# Mutating a minibinder against a peptidase C51 domain-containing protein

The target is a peptidase C51 domain-containing protein from Pseudomonadota.

Target sequence, possibly a single domain: MFLRPGFLPVLACAAALTIASPQSEAQEPLLQCVPYARQVSGIQIYGDAHSWWQQADGRYAKGQRPAPGAVMAFKPHRAMQLGHVAAVSKVIDSRRVLLDHANWSPINGRKGQIERDVLAEDVSAANDWSEVRVWYTPIGGLGTTRYPVHGFIYPQGRAPRQLQTPPVQIASNAEATRELSRDERKAQRKAERLAEKEARKKLKQIEKQRRDYARYLKQQDKARRETVRMSPPPLPAPQADPIGDLIDRIGG

Starting binder: SMAEETINLLKSYLDVGDPDIAENAQQAIDEATDILENVEDEELIKSLFIKVLRRFRSWLLSR

Predicted starting complex, target first:
């Protein structure tokens, strides 16, 4: 009998049991932003999102510029009283990044969903990432709220060079990290151009999805108005339906 | 406002003595509040609020 690495016969049965498991709520558990950010960034900070910025002191480098793998740390704002954390997956340009995070957009009426490679835009006047707009799936585009941000927490080995330097200790290798060989600089520039190309391609997809969703919302609104204009015959007096009455007033 | 009216209507379902209704009403309140935090275009807010209300109403009727 052929044994496959990766799926043992017993594990395959266990996987089937897991799928058929008696968990009557077959929905995935609600994912909070913190556990997800920890998983994808490798930053080992725990507790509510608003505390991450302070907890990073002395443990992780912090800064005001995005980098792939860094965690954007949001301040509490309005109903987002516990703050938020989101991992940067890609940097598009000086004002745009893609985020991997959980528990931001409601999808089918529920939060806790993972969103990958969604747009966030720095809208601060100084381009210092102190205020951002974040992709909001219900509208298929950037939300309008300007969310205050502390900055970025870097996993080990990802901090800007300035922030990685130990205090007052002069490392003889500091200039070596800036003085990449000619081949290393060429490879770095090529990798950066490729990453930028991929990020722009993703951005074009997001912009198309936004336009298609806006068109869908307009078509839905037009169909609603046509339905009202062609009102059906009166029905018998229904039971009280305050939700239906409100829907009609909002649409009307 | 229409936003206050919608949220207050949903809140009236928190006290009906049915924990499943209260849970679903709270989810609808949370979604409506989230929309108000992320959307400023009134026509988009109206469209999204109609979706929230229809989903909750449909769930109530299907119980």
């Amino acid at each position: 009998m052929f044994l496959r690495p990766g799926f043992l016969p017993v594990l395959a049965c266990a996987a089937a049991l897991t799928i058929a498991s008696p968990q009557s709520e077959a929905q995935e558990p609600l994912l909070q932003c913190v556990p997800y950010a920890r998983q994808v960034s490798g930053i080992q900070i725990y507790g509510d999102a608003h505390s991450w910025w302070q907890q990073a002191d002395g443990r992780y480098a912090k800064g005001q510029r995005p980098a792939p793998g860094a965690v954007m740390a949001f301040k509490p704002h309005r109903a987002m009283q516990l703050g938020h954390v989101a991992a940067v997956s890609k940097v598009i340009d000086s004002r745009r990044v893609l985020l991997d995070h959980a528990n931001w957009s409601p999808i089918n009426g529920r939060k806790g969903q993972i969103e990958r490679d969604v747009l966030a835009e720095d809208v601060s006047a100084a381009n210092d990432w102190s205020e951002v707009r974040v992709w909001y799936t219900p509208i298929g585009g950037l939300g309008t709220t300007r969310y205050p941000v502390h900055g970025f927490i870097y996993p080990q080995g990802r901090a800007p060079r300035q922030l990685q330097t130990p205090p007052v200790q002069i490392a003889s290798n500091a200039e070596a990290t800036r003085e990449l060989s000619r081949d290393e600089r060429k490879a770095q520039r090529k990798a950066e151009r490729l990453a930028e190309k991929e990020a722009r391609k993703k951005l074009k997809q997001i912009e198309k999805q936004r336009r298609d969703y806006a068109r869908y919302l307009k078509q839905q609104d037009k169909a609603r108005r046509e339905t009202v204009r062609m009102s059906p015959p009166p029905l018998p007096a229904p039971q009280a339906d305050p939700i239906g009455d409100l829907i009609d007033r909002i649409g009307g | 406002s229409m936003a206050e009216e919608t949220i207050n209507l949903l809140k009236s379902y928190l006290d009906v003595g049915d924990p499943d209704i209260a849970e679903n009403a709270q989810q609808a309140i949370d979604e409506a509040t989230d929309i108000l935090e992320n959307v400023e275009d009134e026509e988009l807010i109206k469209s999204l609020f109609i979706k929230v209300l229809r989903r909750f109403r449909s769930w109530l009727l299907s119980r």

Every structure and every effect on binding described here comes from computation, not from experiment.

## 1. E37Y

Q: The starting binder cannot be placed reliably on the target, so its helix 2 residue Glu37 has no known partners. What does E37Y do?

A: The variant ranks about the same, and the starting design remains the baseline. Tyr37 makes no consistent contact with the target, so the ring appears to add little.

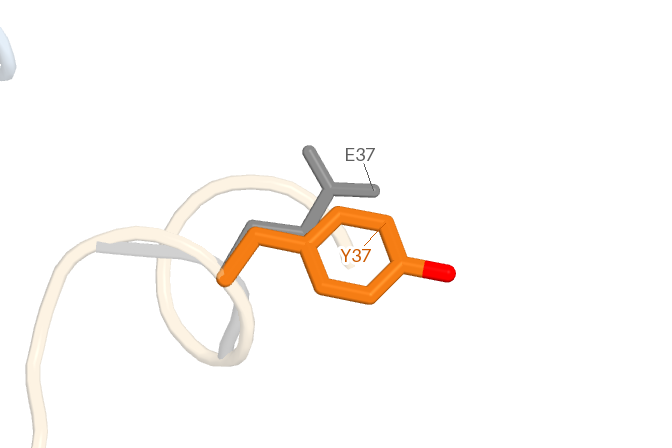
E37Y, with the old side chain in gray overlaid on the new one in orange; target residues, otherwise blue, are too distant to appear. Throughout, dashed lines are the polar contacts of just the one model drawn; the discussion ignores those that don't recur across predictions.

## 2. D34S

Q: Binder Asp34, also in helix 2, likewise has no assignable contacts. How does D34S fare?

A: It outperforms the start in silico and becomes the baseline. Ser34 rests against target Pro106 and hydrogen-bonds to Tyr136 through both backbone and side chain. A small, neutral hydroxyl probably suits these rings better than a carboxylate, which is costly to shield from water.

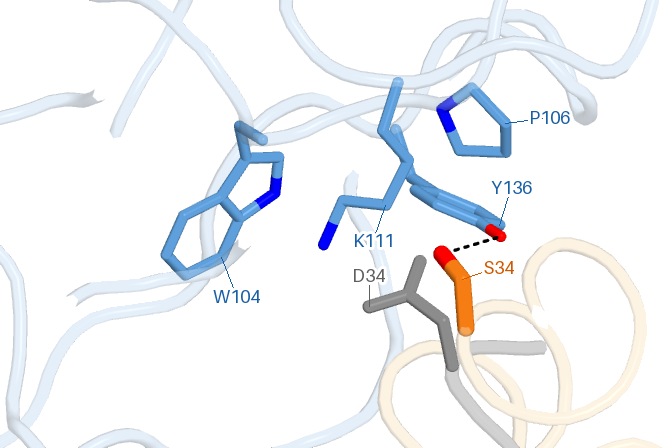
D34S beside target Trp104, Pro106, Lys111 and Tyr136.

## 3. R55A

Q: Arg55, in binder helix 3, lies against target Asn108. What follows from R55A?

A: The variant ranks worse and is dropped. No dependable binding position emerges, perhaps because alanine is too short to reach that target loop.

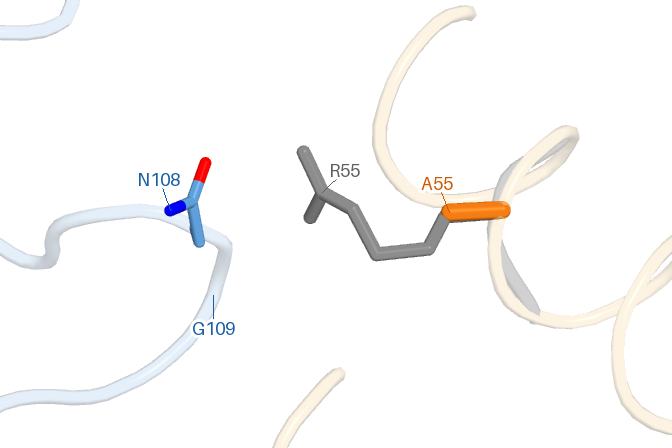
R55A, overlaid on the baseline pose near target Asn108 and Gly109.

## 4. L9M and R55Y

Q: Leu9, in binder helix 1, meets target Pro242, Ile243 and Leu246, while binder Arg55 contacts target Asn108. How do L9M and R55Y perform together?

A: The pair underperforms in silico and is discarded. The binder's placement becomes uncertain. Flexible methionine may fit the nonpolar patch less snugly, or tyrosine may suit the polar loop poorly, but the effects cannot be separated.

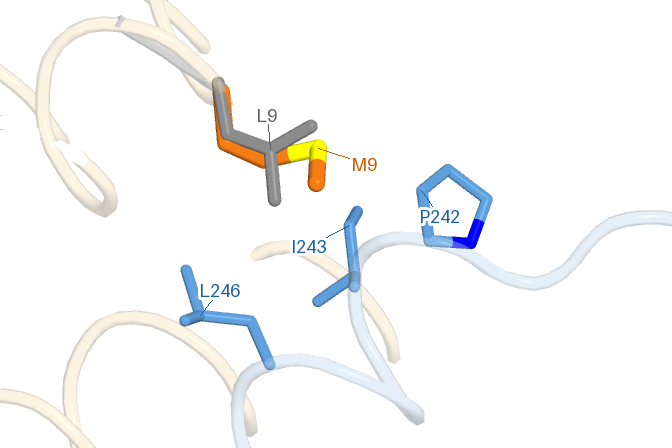
L9M, overlaid on the baseline pose by target Pro242, Ile243 and Leu246.

## 5. Y13I and L53M

Q: Binder Tyr13 (helix 1) and Leu53 (helix 3) both contact target Ile243, and Leu53 also reaches target Leu246 and Ile247. What is predicted for Y13I with L53M?

A: The combination is expected to reduce affinity, so the baseline stands. The new contacts cannot be modelled reliably. Both replacements are hydrophobic, which suggests that shape also matters at one or both positions.

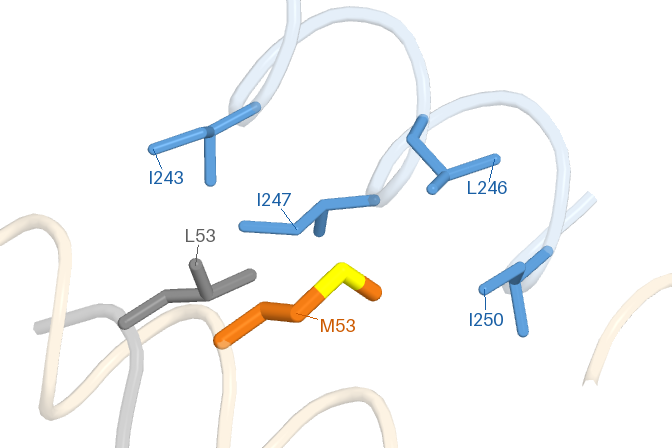
L53M with target Ile243, Leu246, Ile247 and Ile250.

## 6. L48D

Q: Leu48, in binder helix 3, leans on target Pro138. How does L48D compare?

A: It ranks worse and is not kept. The model finds no trustworthy arrangement for the complex, plausibly because a charge now faces a nonpolar proline ring.

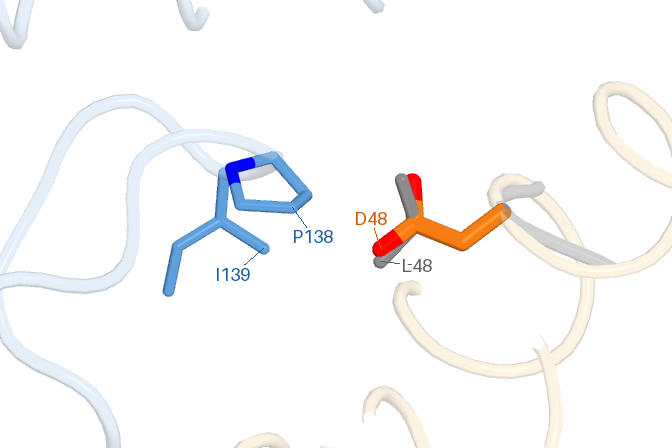
L48D, overlaid on the baseline pose near target Pro138 and Ile139.

## 7. N38F and K51Q

Q: Asn38, in binder helix 2, sits against target Tyr136, hydrogen-bonds to Tyr147 and pairs backbone to backbone with Thr144. Binder Lys51, in helix 3, only grazes target Tyr213, Tyr216, Leu217 and Gln220. What do N38F and K51Q do?

A: This variant underperforms in silico and is set aside, with no clear binding mode. Phenylalanine is bulkier and cannot make asparagine's side-chain hydrogen bonds, so N38F is the likelier cause, though it is not tested alone.

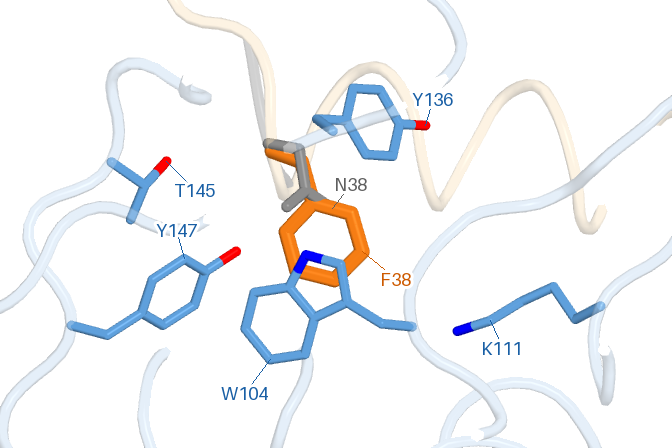
N38F, overlaid on the baseline pose among target Trp104, Tyr136, Thr145 and Tyr147.

## 8. S47A

Q: Ser47, in binder helix 3, has no regular partner on the target. What is the effect of S47A?

A: The ranking is essentially unchanged, and the baseline keeps serine. Ala47 merely brushes target Asp221, consistent with a peripheral position.

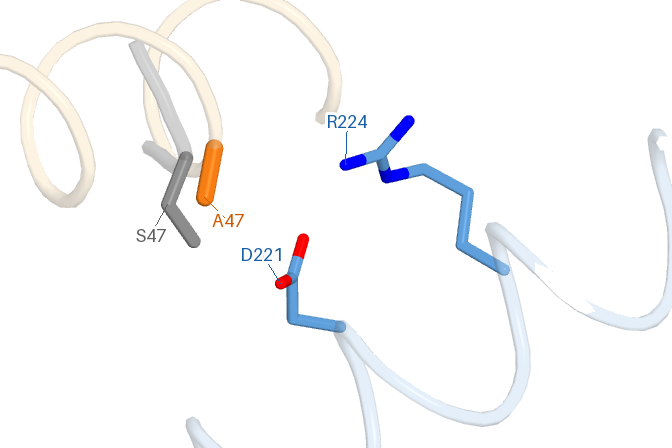
S47A near target Asp221 and Arg224.

## 9. V39N

Q: Val39, in the binder loop after helix 2, nestles against target Tyr136 and Ile139. How does V39N fare?

A: The mutation is expected to reduce affinity and is rejected. The binder no longer docks convincingly, possibly because a polar amide is a poor match for these largely nonpolar neighbors.

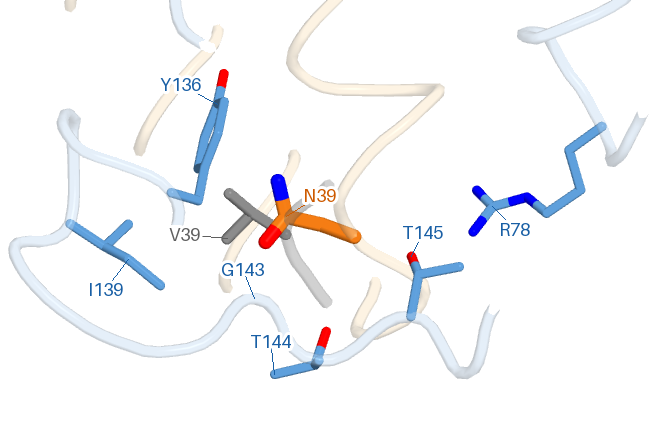
V39N with target Tyr136, Ile139 and Thr144.

## 10. L53F

Q: Binder Leu53 fits against Ile243, Leu246 and Ile247 on a target helix. What happens with L53F?

A: The variant ranks worse, so leucine stays. Its position on the target is unresolved. The rigid ring may crowd this site, and a preference for leucine's shape would also fit variant 5.

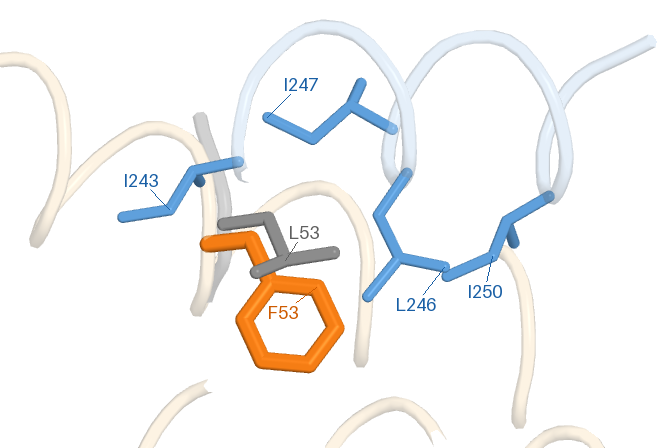
L53F facing target Ile243, Leu246, Ile247 and Ile250.

## 11. E5D and E37Q

Q: Glu5, in binder helix 1, contacts target Leu246 and forms a salt bridge with Arg249. Binder Glu37 now lies against target Ala79, with a backbone hydrogen bond to Thr145. What do E5D and E37Q bring?

A: The variant ranks far better, and both mutations join D34S in the baseline. Gln37 keeps the earlier contacts, adds packing against target Tyr147 and hydrogen-bonds to the backbone of His77 and Ala79. Binder Asp5 only skims its former partners. The binder also shifts, bringing its Ile50 against target Ile247.

Unlike glutamate, glutamine can donate side-chain hydrogen bonds, and its flexible amide may fit where the tyrosine of variant 1 finds no hold. That makes E37Q a plausible source of the gain, although neither mutation is isolated.

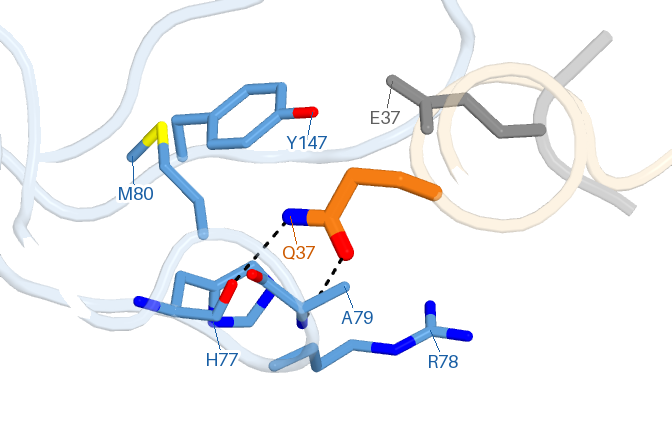
E37Q with target His77, Arg78, Ala79, Met80 and Tyr147.

## 12. Q27N and L61Y

Q: Gln27, in binder helix 2, rests on target Arg110, and Leu61, in binder helix 3, has only glancing contact with target Leu203. How do Q27N and L61Y perform?

A: Together they are expected to enhance affinity, and both are carried forward. The binder repositions, with Tyr61 lying against target Asp241 and hydrogen-bonding to it, while the shorter Asn27 just grazes target Gly109 and Arg110. Tyrosine offers a hydroxyl that leucine lacks, which may explain the gain, but the result belongs to the pair.

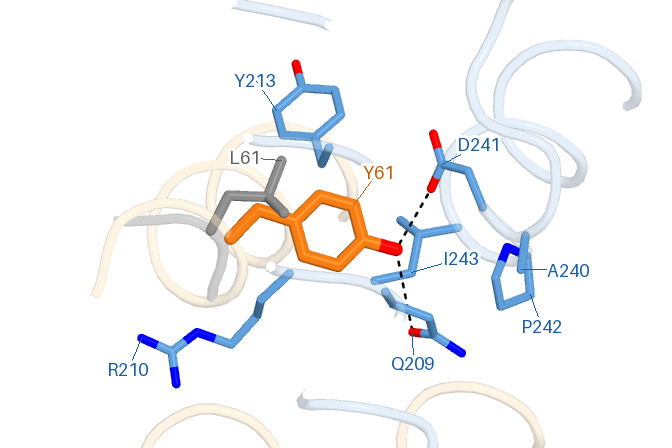
L61Y, with the old binder overlaid on the new pose near target Tyr213, Asp241 and Ile243.

## 13. D30T and T33L

Q: In binder helix 2, Asp30 lightly touches target Lys111, and Thr33 brushes target Ala79. What follows from D30T with T33L?

A: The variant underperforms in silico by a wide margin and is dropped. Thr30 packs against target Lys111, but Leu33 finds no lasting partner.

As the binder moves, its Asn27, Ser34 and Gln37 gain interactions with target Gly109, Tyr136 and Tyr147, respectively. Meanwhile, binder Glu31 loses its packing on target Pro106, and binder Arg55 loses target Gly109. These losses, or removing a negative charge near Lys111, may matter, but the contacts do not explain so large a fall.

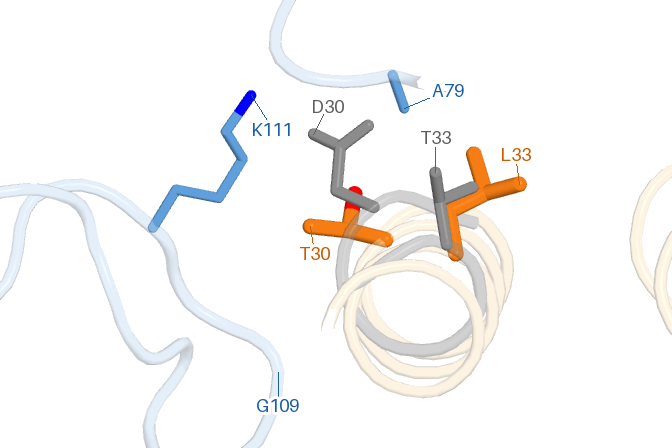
D30T and T33L near target Ala79, Gly109 and Lys111.

## 14. N38D and K46R

Q: Binder Asn38 still engages target Tyr136, Thr144 and Tyr147, while Lys46, in binder helix 3, lies along target Ile250. How do N38D and K46R compare?

A: They rank worse and are not adopted. The old contacts persist, Asp38 adds packing with target Tyr147 and further backbone hydrogen bonding to Thr144, and Arg46 hydrogen-bonds to the backbone of target Ile250. Contacts alone do not account for the result; partly burying a new charge at position 38 is one possible cost.

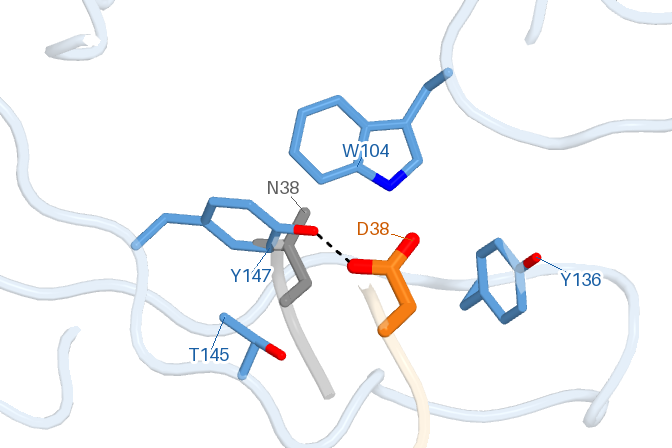
N38D among target Trp104, Tyr136, Thr145 and Tyr147.

## 15. I50F and R54F

Q: In binder helix 3, Ile50 contacts target Ile247 and Ile250, while Arg54 scarcely reaches target Ile247. What is predicted for I50F with R54F?

A: The pair is expected to reduce affinity, and the baseline holds. In an altered pose, both rings meet target Ile247, and Phe50 contacts target Arg224 in place of Ile250. Their bulk may push the helix out of a better fit.

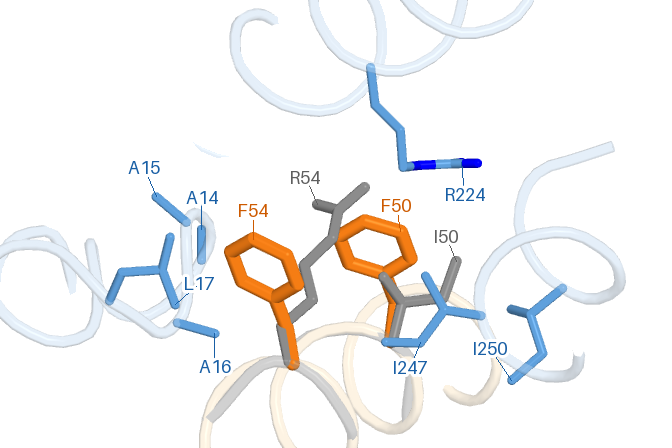
I50F and R54F, with the old binder overlaid on the new pose near target Arg224, Ile247 and Ile250.

## What the predictions favor

The best design is variant 12, which ranks far better than the start and carries E5D, Q27N, D34S, E37Q and L61Y.

Final binder: SMAEDTINLLKSYLDVGDPDIAENAQNAIDEATSILQNVEDEELIKSLFIKVLRRFRSWLYSR

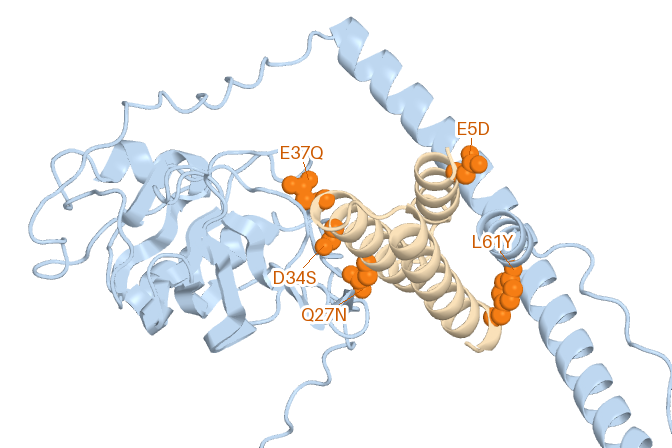
The final complex, with the target pale blue, the binder pale orange and the mutated side chains as orange spheres.

Along binder helix 2, the predictions favor neutral hydrogen-bonding side chains: Ser34 by target Pro106 and Tyr136, Gln37 by target His77 and Ala79, and Asn38 by target Tyr136, Thr144 and Tyr147. Of the retained mutations, only D34S shows its predicted benefit in isolation. Nearby, nonpolar residues are preferred at binder positions 39 and 48, and a long arginine at 55 reaches target Asn108 and Gly109.

The target's hydrophobic helix face of Ile243, Leu246, Ile247 and Ile250 is covered by binder Met2, Leu9, Tyr13, Lys46, Ile50, Leu53 and Phe56. Polar partners border it in the final model: binder Asp5 forms a salt bridge with target Arg249, while binder Arg57 and Tyr61 engage target Asp241.

The predictions argue against aspartate at binder position 34 or 48, asparagine at 39, phenylalanine at 53 and alanine at 55. Paired mutations add more tentative warnings against acidic residues at 37 and 38, phenylalanine at 38, 50 or 54, and combining D30T with T33L.